# A nanobody interface with SecA

The target is a sequence from the preprotein translocase SecA of Actinomycetes, possibly a single domain, and the binder is a 113-residue nanobody (VHH). All structures and binding outcomes described here come from computation, not experiment.

Target: MRDPEKNHLRWVMDHPEEKLLDALARLHAAGTSSLGEGTRLVGSFRAHGLVVPVWDLPSGMGADDVAKPAAAFAERLATALATDAPLTPEERRARGGLTNRQVTLS

Starting design: DVQLQASGGGSVQAGGSLRLSCVASQNLPPGSVLGWYRQVPGSQRERVALIYPDRPQYAGSVEGRFTISRDNAKNSIYLQMNNLKPEDSAVYYCRAVTYSIYWGQGTQVTVSS

Backbone model:
């Protein structure tokens, strides 16, 4: 039975907070932060010292539908986590948006 | 589904150059992780180079000799290989990580002494 309302996916990630926020910001600024067509990274929140990114999913889409895109996302995230360059202005803007309480309310 | 078509392999003497090309069947998002891997029979594929989004990274054994690049308008990924050595002989595969992971079919590079 599908929930007809909008779905959110939360993904608990065990990475240092500042590194993870930087990496998510890089992916978001580059336009590659989604988990496939119709999904969108909308923000993050903190839980128990961990940053938890949140995606909007289309109605009827569940975790199984994003398994392959999530694996590809994990590869892109690992590459972004390894980046030591300072954030660009666009990446800094993206980082600010990821921590906005407006997009992380759940 | 993205299909990647690799080409440009061949035989060359040590010290020579080759340019590998990989053409995607559709647009590759600018933030895709694009790369080249190689495989010698009996071994696992090893990373040779990757580019993300515009910053290249290289295996130590090829740094200074190989250059990865991308041409978004042509949906293409390139590997310029200079000063080739016999140990560079392998099947070279391009790889694109977009919203899924895609591999090319490979192109053989053979470097003779």

Numbering is sequential along each chain rather than by an antibody scheme, and mutations always refer to the binder.

The starting design sits against two target helices and a neighbouring loop. In CDR1, Val33 packs against target Arg76 and Thr79, while Tyr52 of CDR2 bridges the helices. In CDR3, Arg95 forms a salt bridge with target Glu75, the Thr98 backbone hydrogen-bonds to target Arg76, Val97 and Ile101 rest on target Ala72, and Tyr99 reaches the loop.

## CDR2 and CDR3 at the helices

The first design carries p.Arg55Tyr, at a CDR2 residue that grazes target Thr83 and Ala85. The mutation produces weaker predicted binding. No reliable pose emerges, and the original light contacts do little to explain the loss.

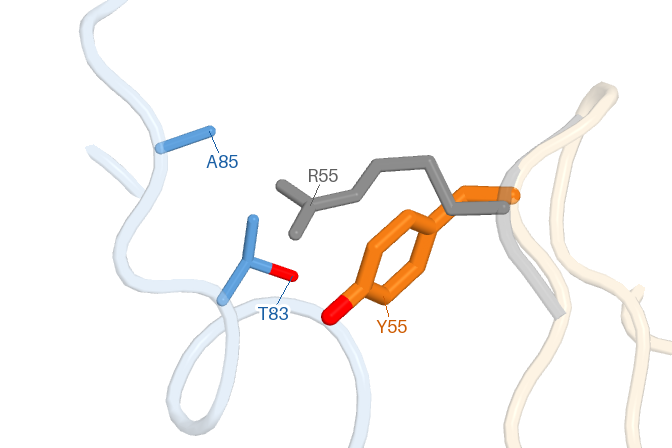
The p.Arg55Tyr variant is overlaid on the earlier pose near target Thr83 and Ala85, with the old side chain gray, the new one orange and target residues blue. Throughout, dashed lines are the polar contacts of just the one model drawn; some don't hold up in repeat predictions, and the text doesn't count them.

Next, p.Ser100Trp replaces a CDR3 serine that just brushes target Ala72. In this variant, the modelled hold on the target is weaker. Its placement is uncertain; an indole may be too bulky so near the helix.

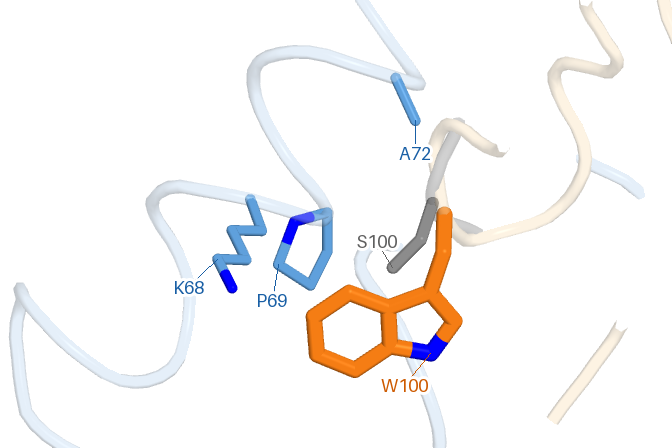
The p.Ser100Trp site is shown with target Lys68, Pro69 and Ala72.

The mutation p.Tyr52Val removes the ring lying against target Leu27, Thr79 and Ala80. From what the model says, it likely diminishes binding. The complex is poorly defined, so the cause remains open.

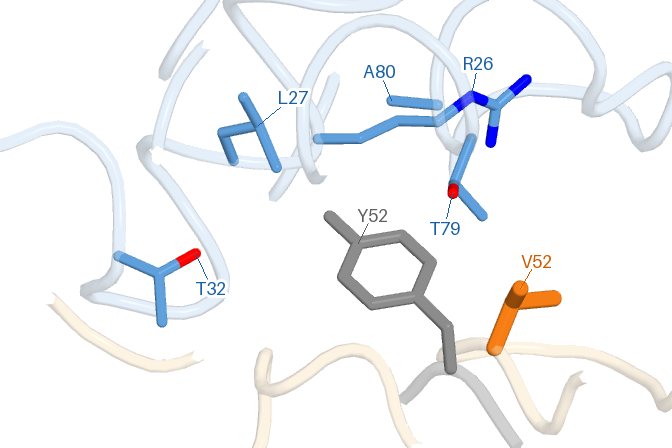
The p.Tyr52Val site is shown with target Arg26, Leu27, Thr32, Thr79 and Ala80.

In p.Pro53Leu, the residue replaced has no consistent target contact. The mutant is expected to bind more avidly than the starting design and becomes the current lead. Leu53 packs against target Ala30, suggesting a useful hydrophobic contact, although releasing proline's backbone constraint could also help.

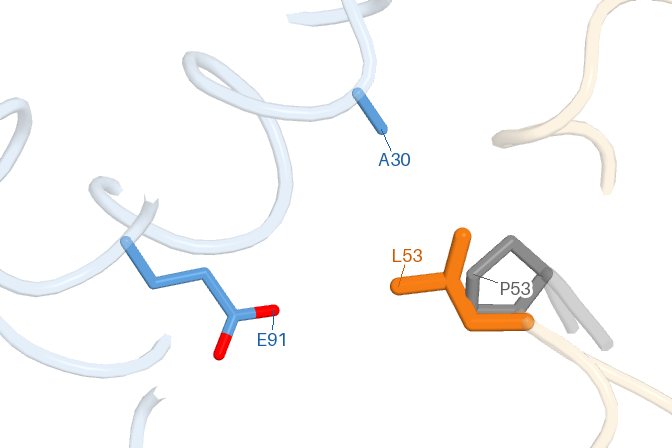
The p.Pro53Leu site is shown with target Ala30 and Glu91.

## Tyr99 and the target loop

One design combines p.Leu53Tyr, p.Arg55Asn and p.Tyr99Met. In the current lead, Leu53 touches target Ala30, and Arg55 lies on target Thr83 and Ala85, near the like charge of Arg26. Tyr99 hydrogen-bonds to the backbone of target Gly31 and packs against target Thr32, Ser34 and Arg76. The combination leaves the nanobody a weaker predicted binder. It yields no dependable pose, and any relief of charge repulsion apparently fails to offset the other changes.

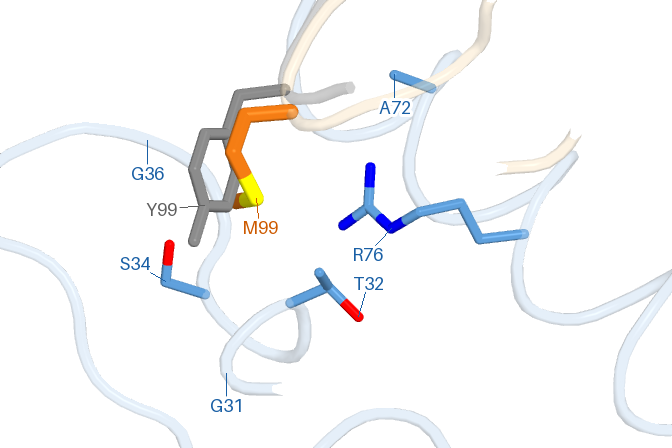
The p.Tyr99Met site is shown with target Gly31, Thr32, Ser34, Gly36, Ala72 and Arg76.

Another joins p.Val33Ile, at the contact with target Arg76 and Thr79, to p.Leu53Tyr and p.Tyr99Ile, at the Ala30 and loop contacts just described. The computed result is weaker binding. The binder cannot be placed with confidence. Isoleucine lacks the ring and hydroxyl of Tyr99, but the mutations' effects cannot be separated.

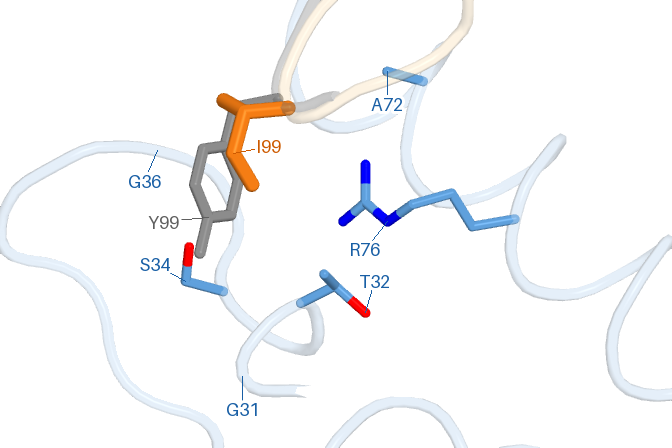
The p.Tyr99Ile site is shown with target Gly31, Thr32, Ser34, Gly36, Ala72 and Arg76.

The set p.Ser32Arg, p.Val97Ala and p.Tyr99Phe alters a serine skimming target Thr32, a valine against target Ala72 and Glu75, and the same loop-binding tyrosine. Here the predicted hold is much weaker. No clear pose is found; added bulk at 32, reduced packing at 97 and the missing hydroxyl at 99 could each contribute.

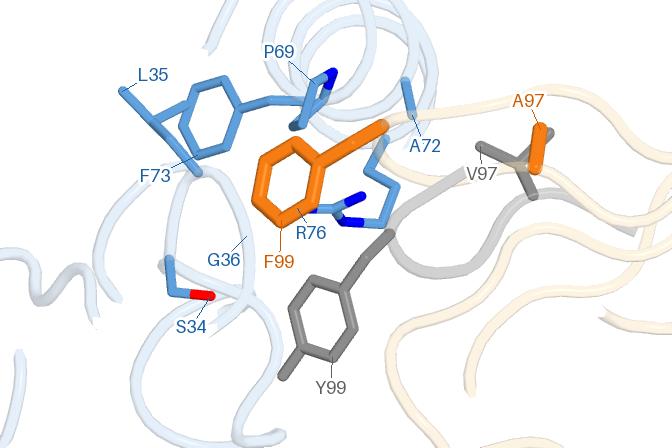
The variant with p.Tyr99Phe and p.Val97Ala is overlaid on the earlier pose, with target Ser34, Leu35, Gly36, Pro69, Ala72, Phe73 and Arg76.

## CDR2 across the two helices

With p.Tyr52Thr, a small polar residue replaces the ring against target Leu27, Thr79 and Ala80. According to the model, this likely has little effect on binding, and the current lead stays. Of those contacts, Thr52 keeps only Thr79, but binder Pro29 now meets target Thr32 and binder Leu53 meets target Arg26. These additions may compensate, though why the similarly sized valine fared worse, in the pre-Leu53 background, is unclear.

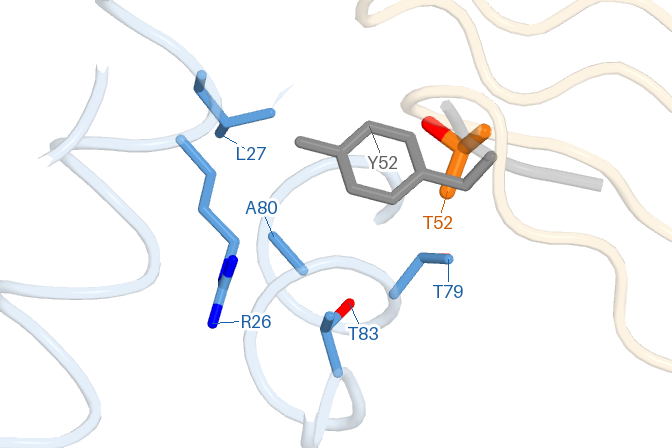
The p.Tyr52Thr site is shown with target Arg26, Leu27, Thr79, Ala80 and Thr83.

The mutation p.Leu53Phe enlarges the side chain resting on target Ala30. This mutant is expected to bind less avidly than the current lead. Its pose is unresolved. Together with both Tyr53 combinations, it suggests that an aromatic ring fits here less well than leucine.

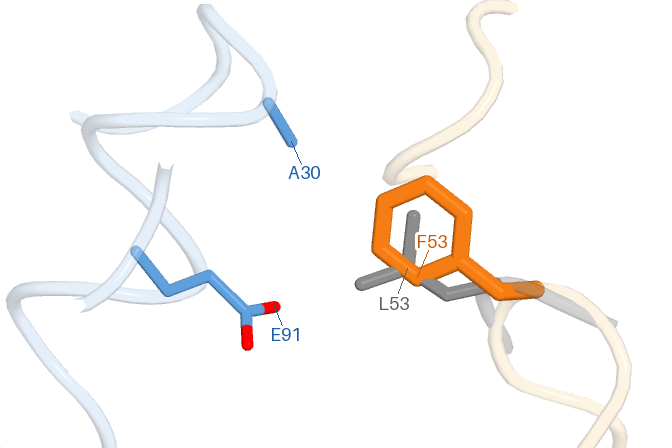
The p.Leu53Phe site is shown with target Ala30 and Glu91.

In p.Tyr52Phe, the ring contacting target Leu27, Thr79 and Ala80 loses its hydroxyl. This leaves the nanobody a much stronger predicted binder, and the design becomes the current lead. Phe52 keeps the same partners, so the contacts alone do not explain the gain. Plausibly, the ring still covers this largely nonpolar patch without the cost of stripping water from an unpaired hydroxyl.

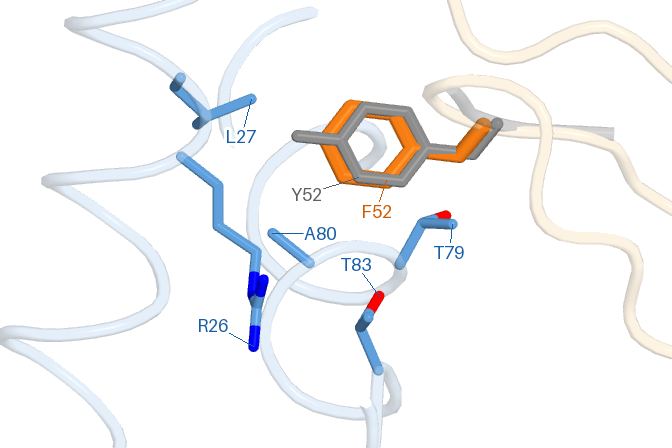
The p.Tyr52Phe site is shown with target Arg26, Leu27, Thr79, Ala80 and Thr83.

## The CDR1 glycine and the CDR2 rim

Binder Gly31 lightly touches target Leu27, Ala30, Thr32 and Arg76, and p.Gly31Trp gives it a large side chain. This produces much weaker predicted binding. Trp31 packs against target Thr32 and Arg76, Leu53 gains contact with target Ala30, and Tyr99 trades its hydrogen bond to target Gly31 for one to Ser34. However, Phe52 loses target Ala80 and Arg55 loses target Ala85, suggesting that the indole displaces the binder.

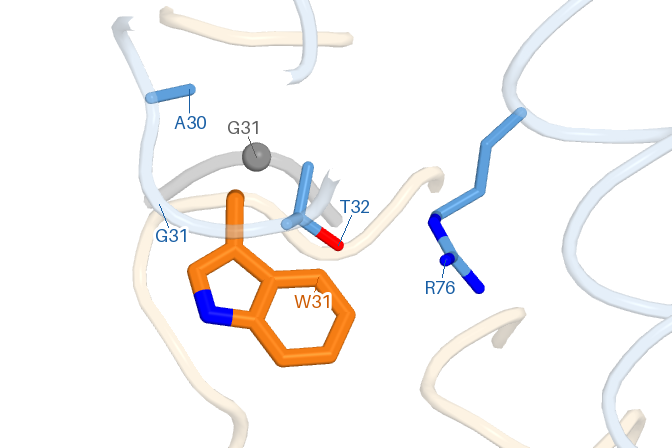
The p.Gly31Trp site is shown with target Ala30, Gly31, Thr32 and Arg76.

The mutation p.Gly31Ile puts a branched aliphatic group at the same lightly touching position. In this variant, the computed hold is far weaker. No convincing pose results, consistent with too little room for even a medium-sized side chain.

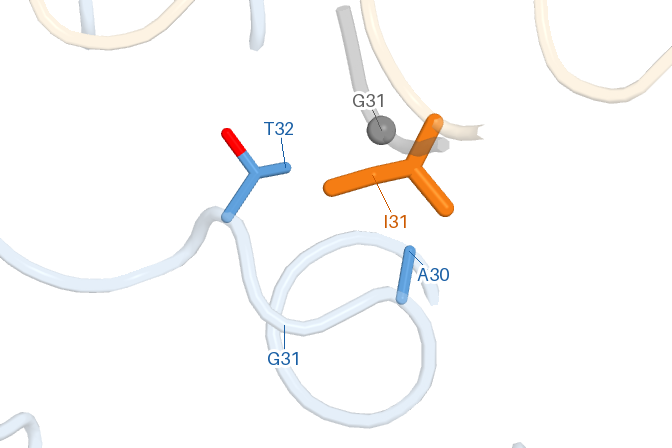
The p.Gly31Ile site is shown with target Ala30, Gly31 and Thr32.

At the rim, p.Arg55Leu replaces the arginine, which now rests on target Ala85. The model indicates that this likely diminishes binding greatly. The placement is again uncertain. Since tyrosine also fared poorly, this position may prefer a long, charged side chain to a more hydrophobic one.

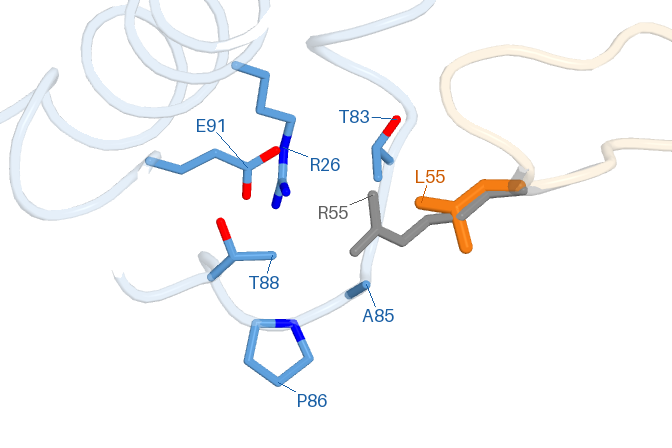
The p.Arg55Leu variant is overlaid on the earlier pose, with target Arg26, Thr83, Ala85, Pro86, Thr88 and Glu91.

With p.Gly31Asp, an acid replaces the glycine beside target Leu27, Ala30, Thr32 and Arg76. The mutant is predicted to bind far less avidly than the current lead. Asp31 meets target Ala30 and Thr32 but forms no salt bridge with Arg76, and binder Tyr99 loses its hydrogen bond to target Gly31. The difficulty at this position thus seems to be having a side chain at all, whatever its polarity.

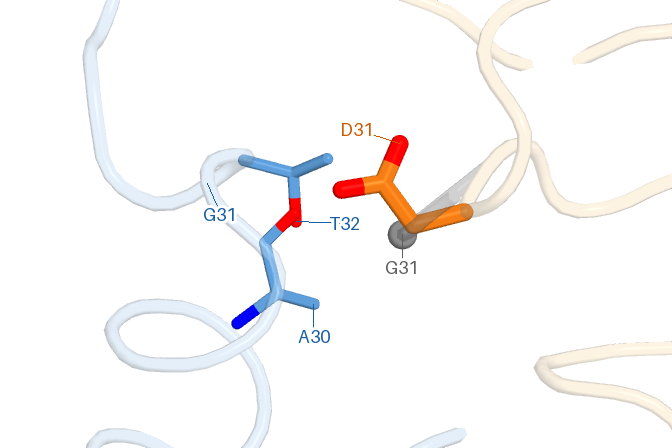
The p.Gly31Asp site is shown with target Ala30, Gly31 and Thr32.

## CDR1 and CDR3 around target Thr32 and Arg76

A further design combines p.Ser32Thr, p.Arg95Lys and p.Thr98Trp. Ser32 has no persistent contact, Arg95 pairs with target Glu75, and the Thr98 backbone bonds to target Arg76. The combination makes a stronger predicted binder and is carried forward as the current lead.

Lys95 and Trp98 preserve those interactions, while binder Thr32 grazes target Thr32. Binder Pro29 also packs against that threonine, and the backbone of binder Gly31 now hydrogen-bonds to it and to the backbone of target Ala30. Tyr99 gives up its bond to target Gly31 and its packing on Ser34. Closer seating of CDR1 may explain the gain, but no single mutation can be credited.

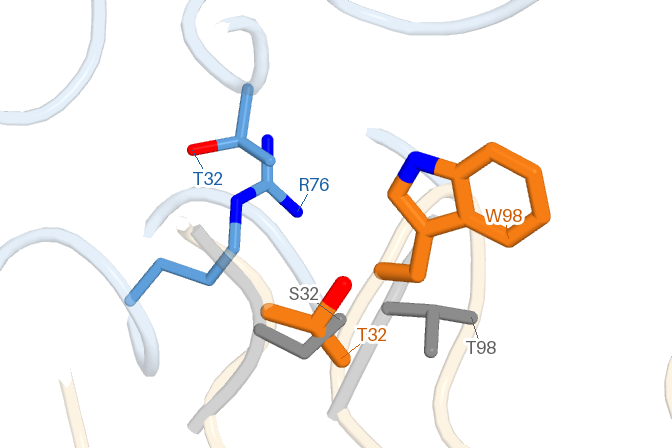
The p.Thr98Trp and p.Ser32Thr sites are shown with target Thr32 and Arg76.

The mutation p.Gly31Phe alters the glycine whose backbone now bonds to target Ala30 and Thr32. The modelled outcome is much weaker binding. No trustworthy pose remains; the ring probably obstructs the close approach those bonds need.

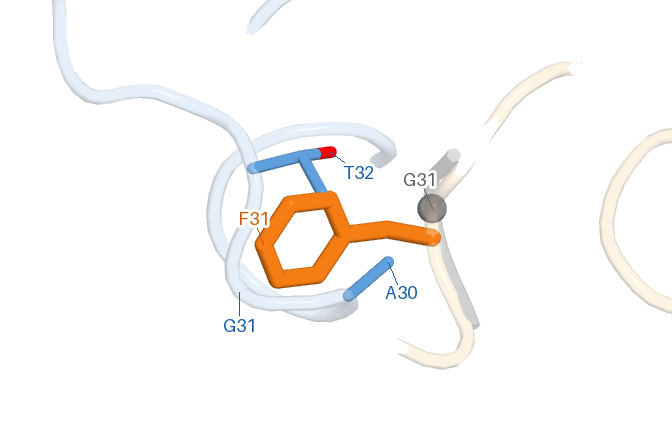
The p.Gly31Phe variant is overlaid on the earlier pose, with target Ala30, Gly31 and Thr32.

The set p.Gly31Leu, p.Phe52Leu and p.Ile101Ser changes that same glycine, the ring on target Leu27, Thr79 and Ala80, and an isoleucine against target Ala72 and Glu75. The predicted hold is far weaker, and the pose is ill-defined. Losing the glycine might suffice, although reduced packing at 52 and 101 could add to the cost.

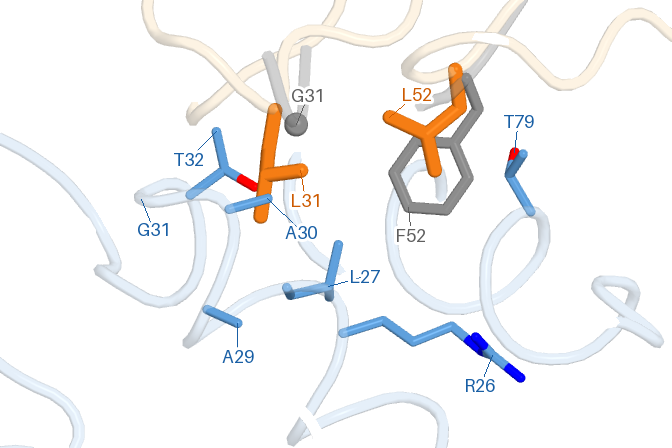
The variant with p.Gly31Leu and p.Phe52Leu is overlaid on the earlier pose, with target Arg26, Leu27, Ala29, Ala30, Gly31, Thr32 and Thr79.

In the design with p.Pro30Asp, p.Val33Asn and p.Val97Met, the original proline skims target Ala30, Val33 contacts target Arg76 and Thr79, and Val97 contacts target Ala72 and Arg76. By the model's account, binding likely falls sharply. The complex is not confidently placed. A more polar CDR1 and a longer residue at 97 may disturb the fit, but their contributions are unresolved.

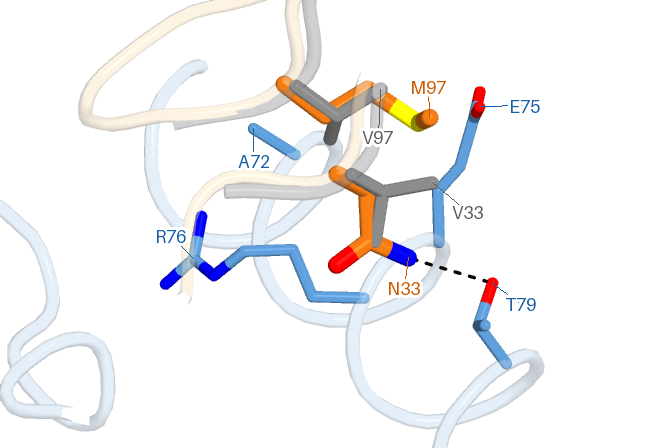
The p.Val33Asn and p.Val97Met sites are shown with target Ala72, Glu75, Arg76 and Thr79.

## The assembled interface

The best design carries p.Ser32Thr, p.Tyr52Phe, p.Pro53Leu, p.Arg95Lys and p.Thr98Trp. It is predicted to bind far better than the starting design, and its interface is modelled with confidence.

Final design: DVQLQASGGGSVQAGGSLRLSCVASQNLPPGTVLGWYRQVPGSQRERVALIFLDRPQYAGSVEGRFTISRDNAKNSIYLQMNNLKPEDSAVYYCKAVWYSIYWGQGTQVTVSS

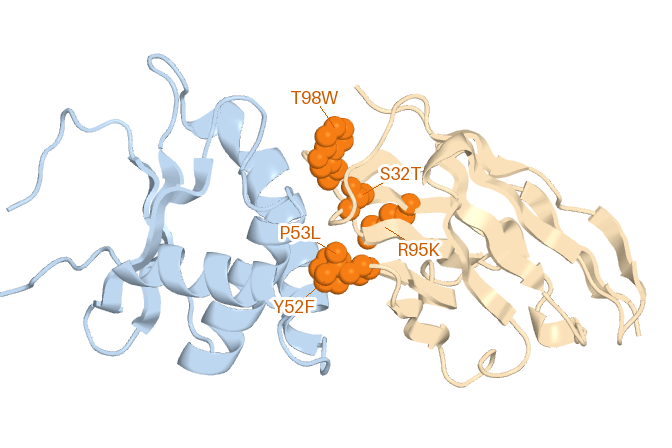
The final complex is shown with the target pale blue, the binder pale orange and side chains that differ from the start as orange spheres.

## What the target wants from a binder

The predictions most clearly favor phenylalanine at binder position 52, covering target Leu27, Thr79 and Ala80, and glycine at 31, whose backbone approaches target Ala30 and Thr32. They also favor leucine at 53, although it has no steady contact in the final model, and arginine at 55, over target Thr83 and Ala85 despite nearby Arg26.

Along the helix bearing target Ala72, Glu75, Arg76 and Thr79, the favored design uses aliphatic residues at 33, 97 and 101, a positive charge at 95 for Glu75, and the backbone of 98 for Arg76. Binder Pro29 packs against target Thr32, and Tyr99 ends up against target Gly36 and Glu37. These preferences are less certain, because the positions were changed only in combination or not at all.

The predictions argue against side chains at 31, valine at 52, aromatic rings at 53, leucine or tyrosine at 55, and tryptophan at 100.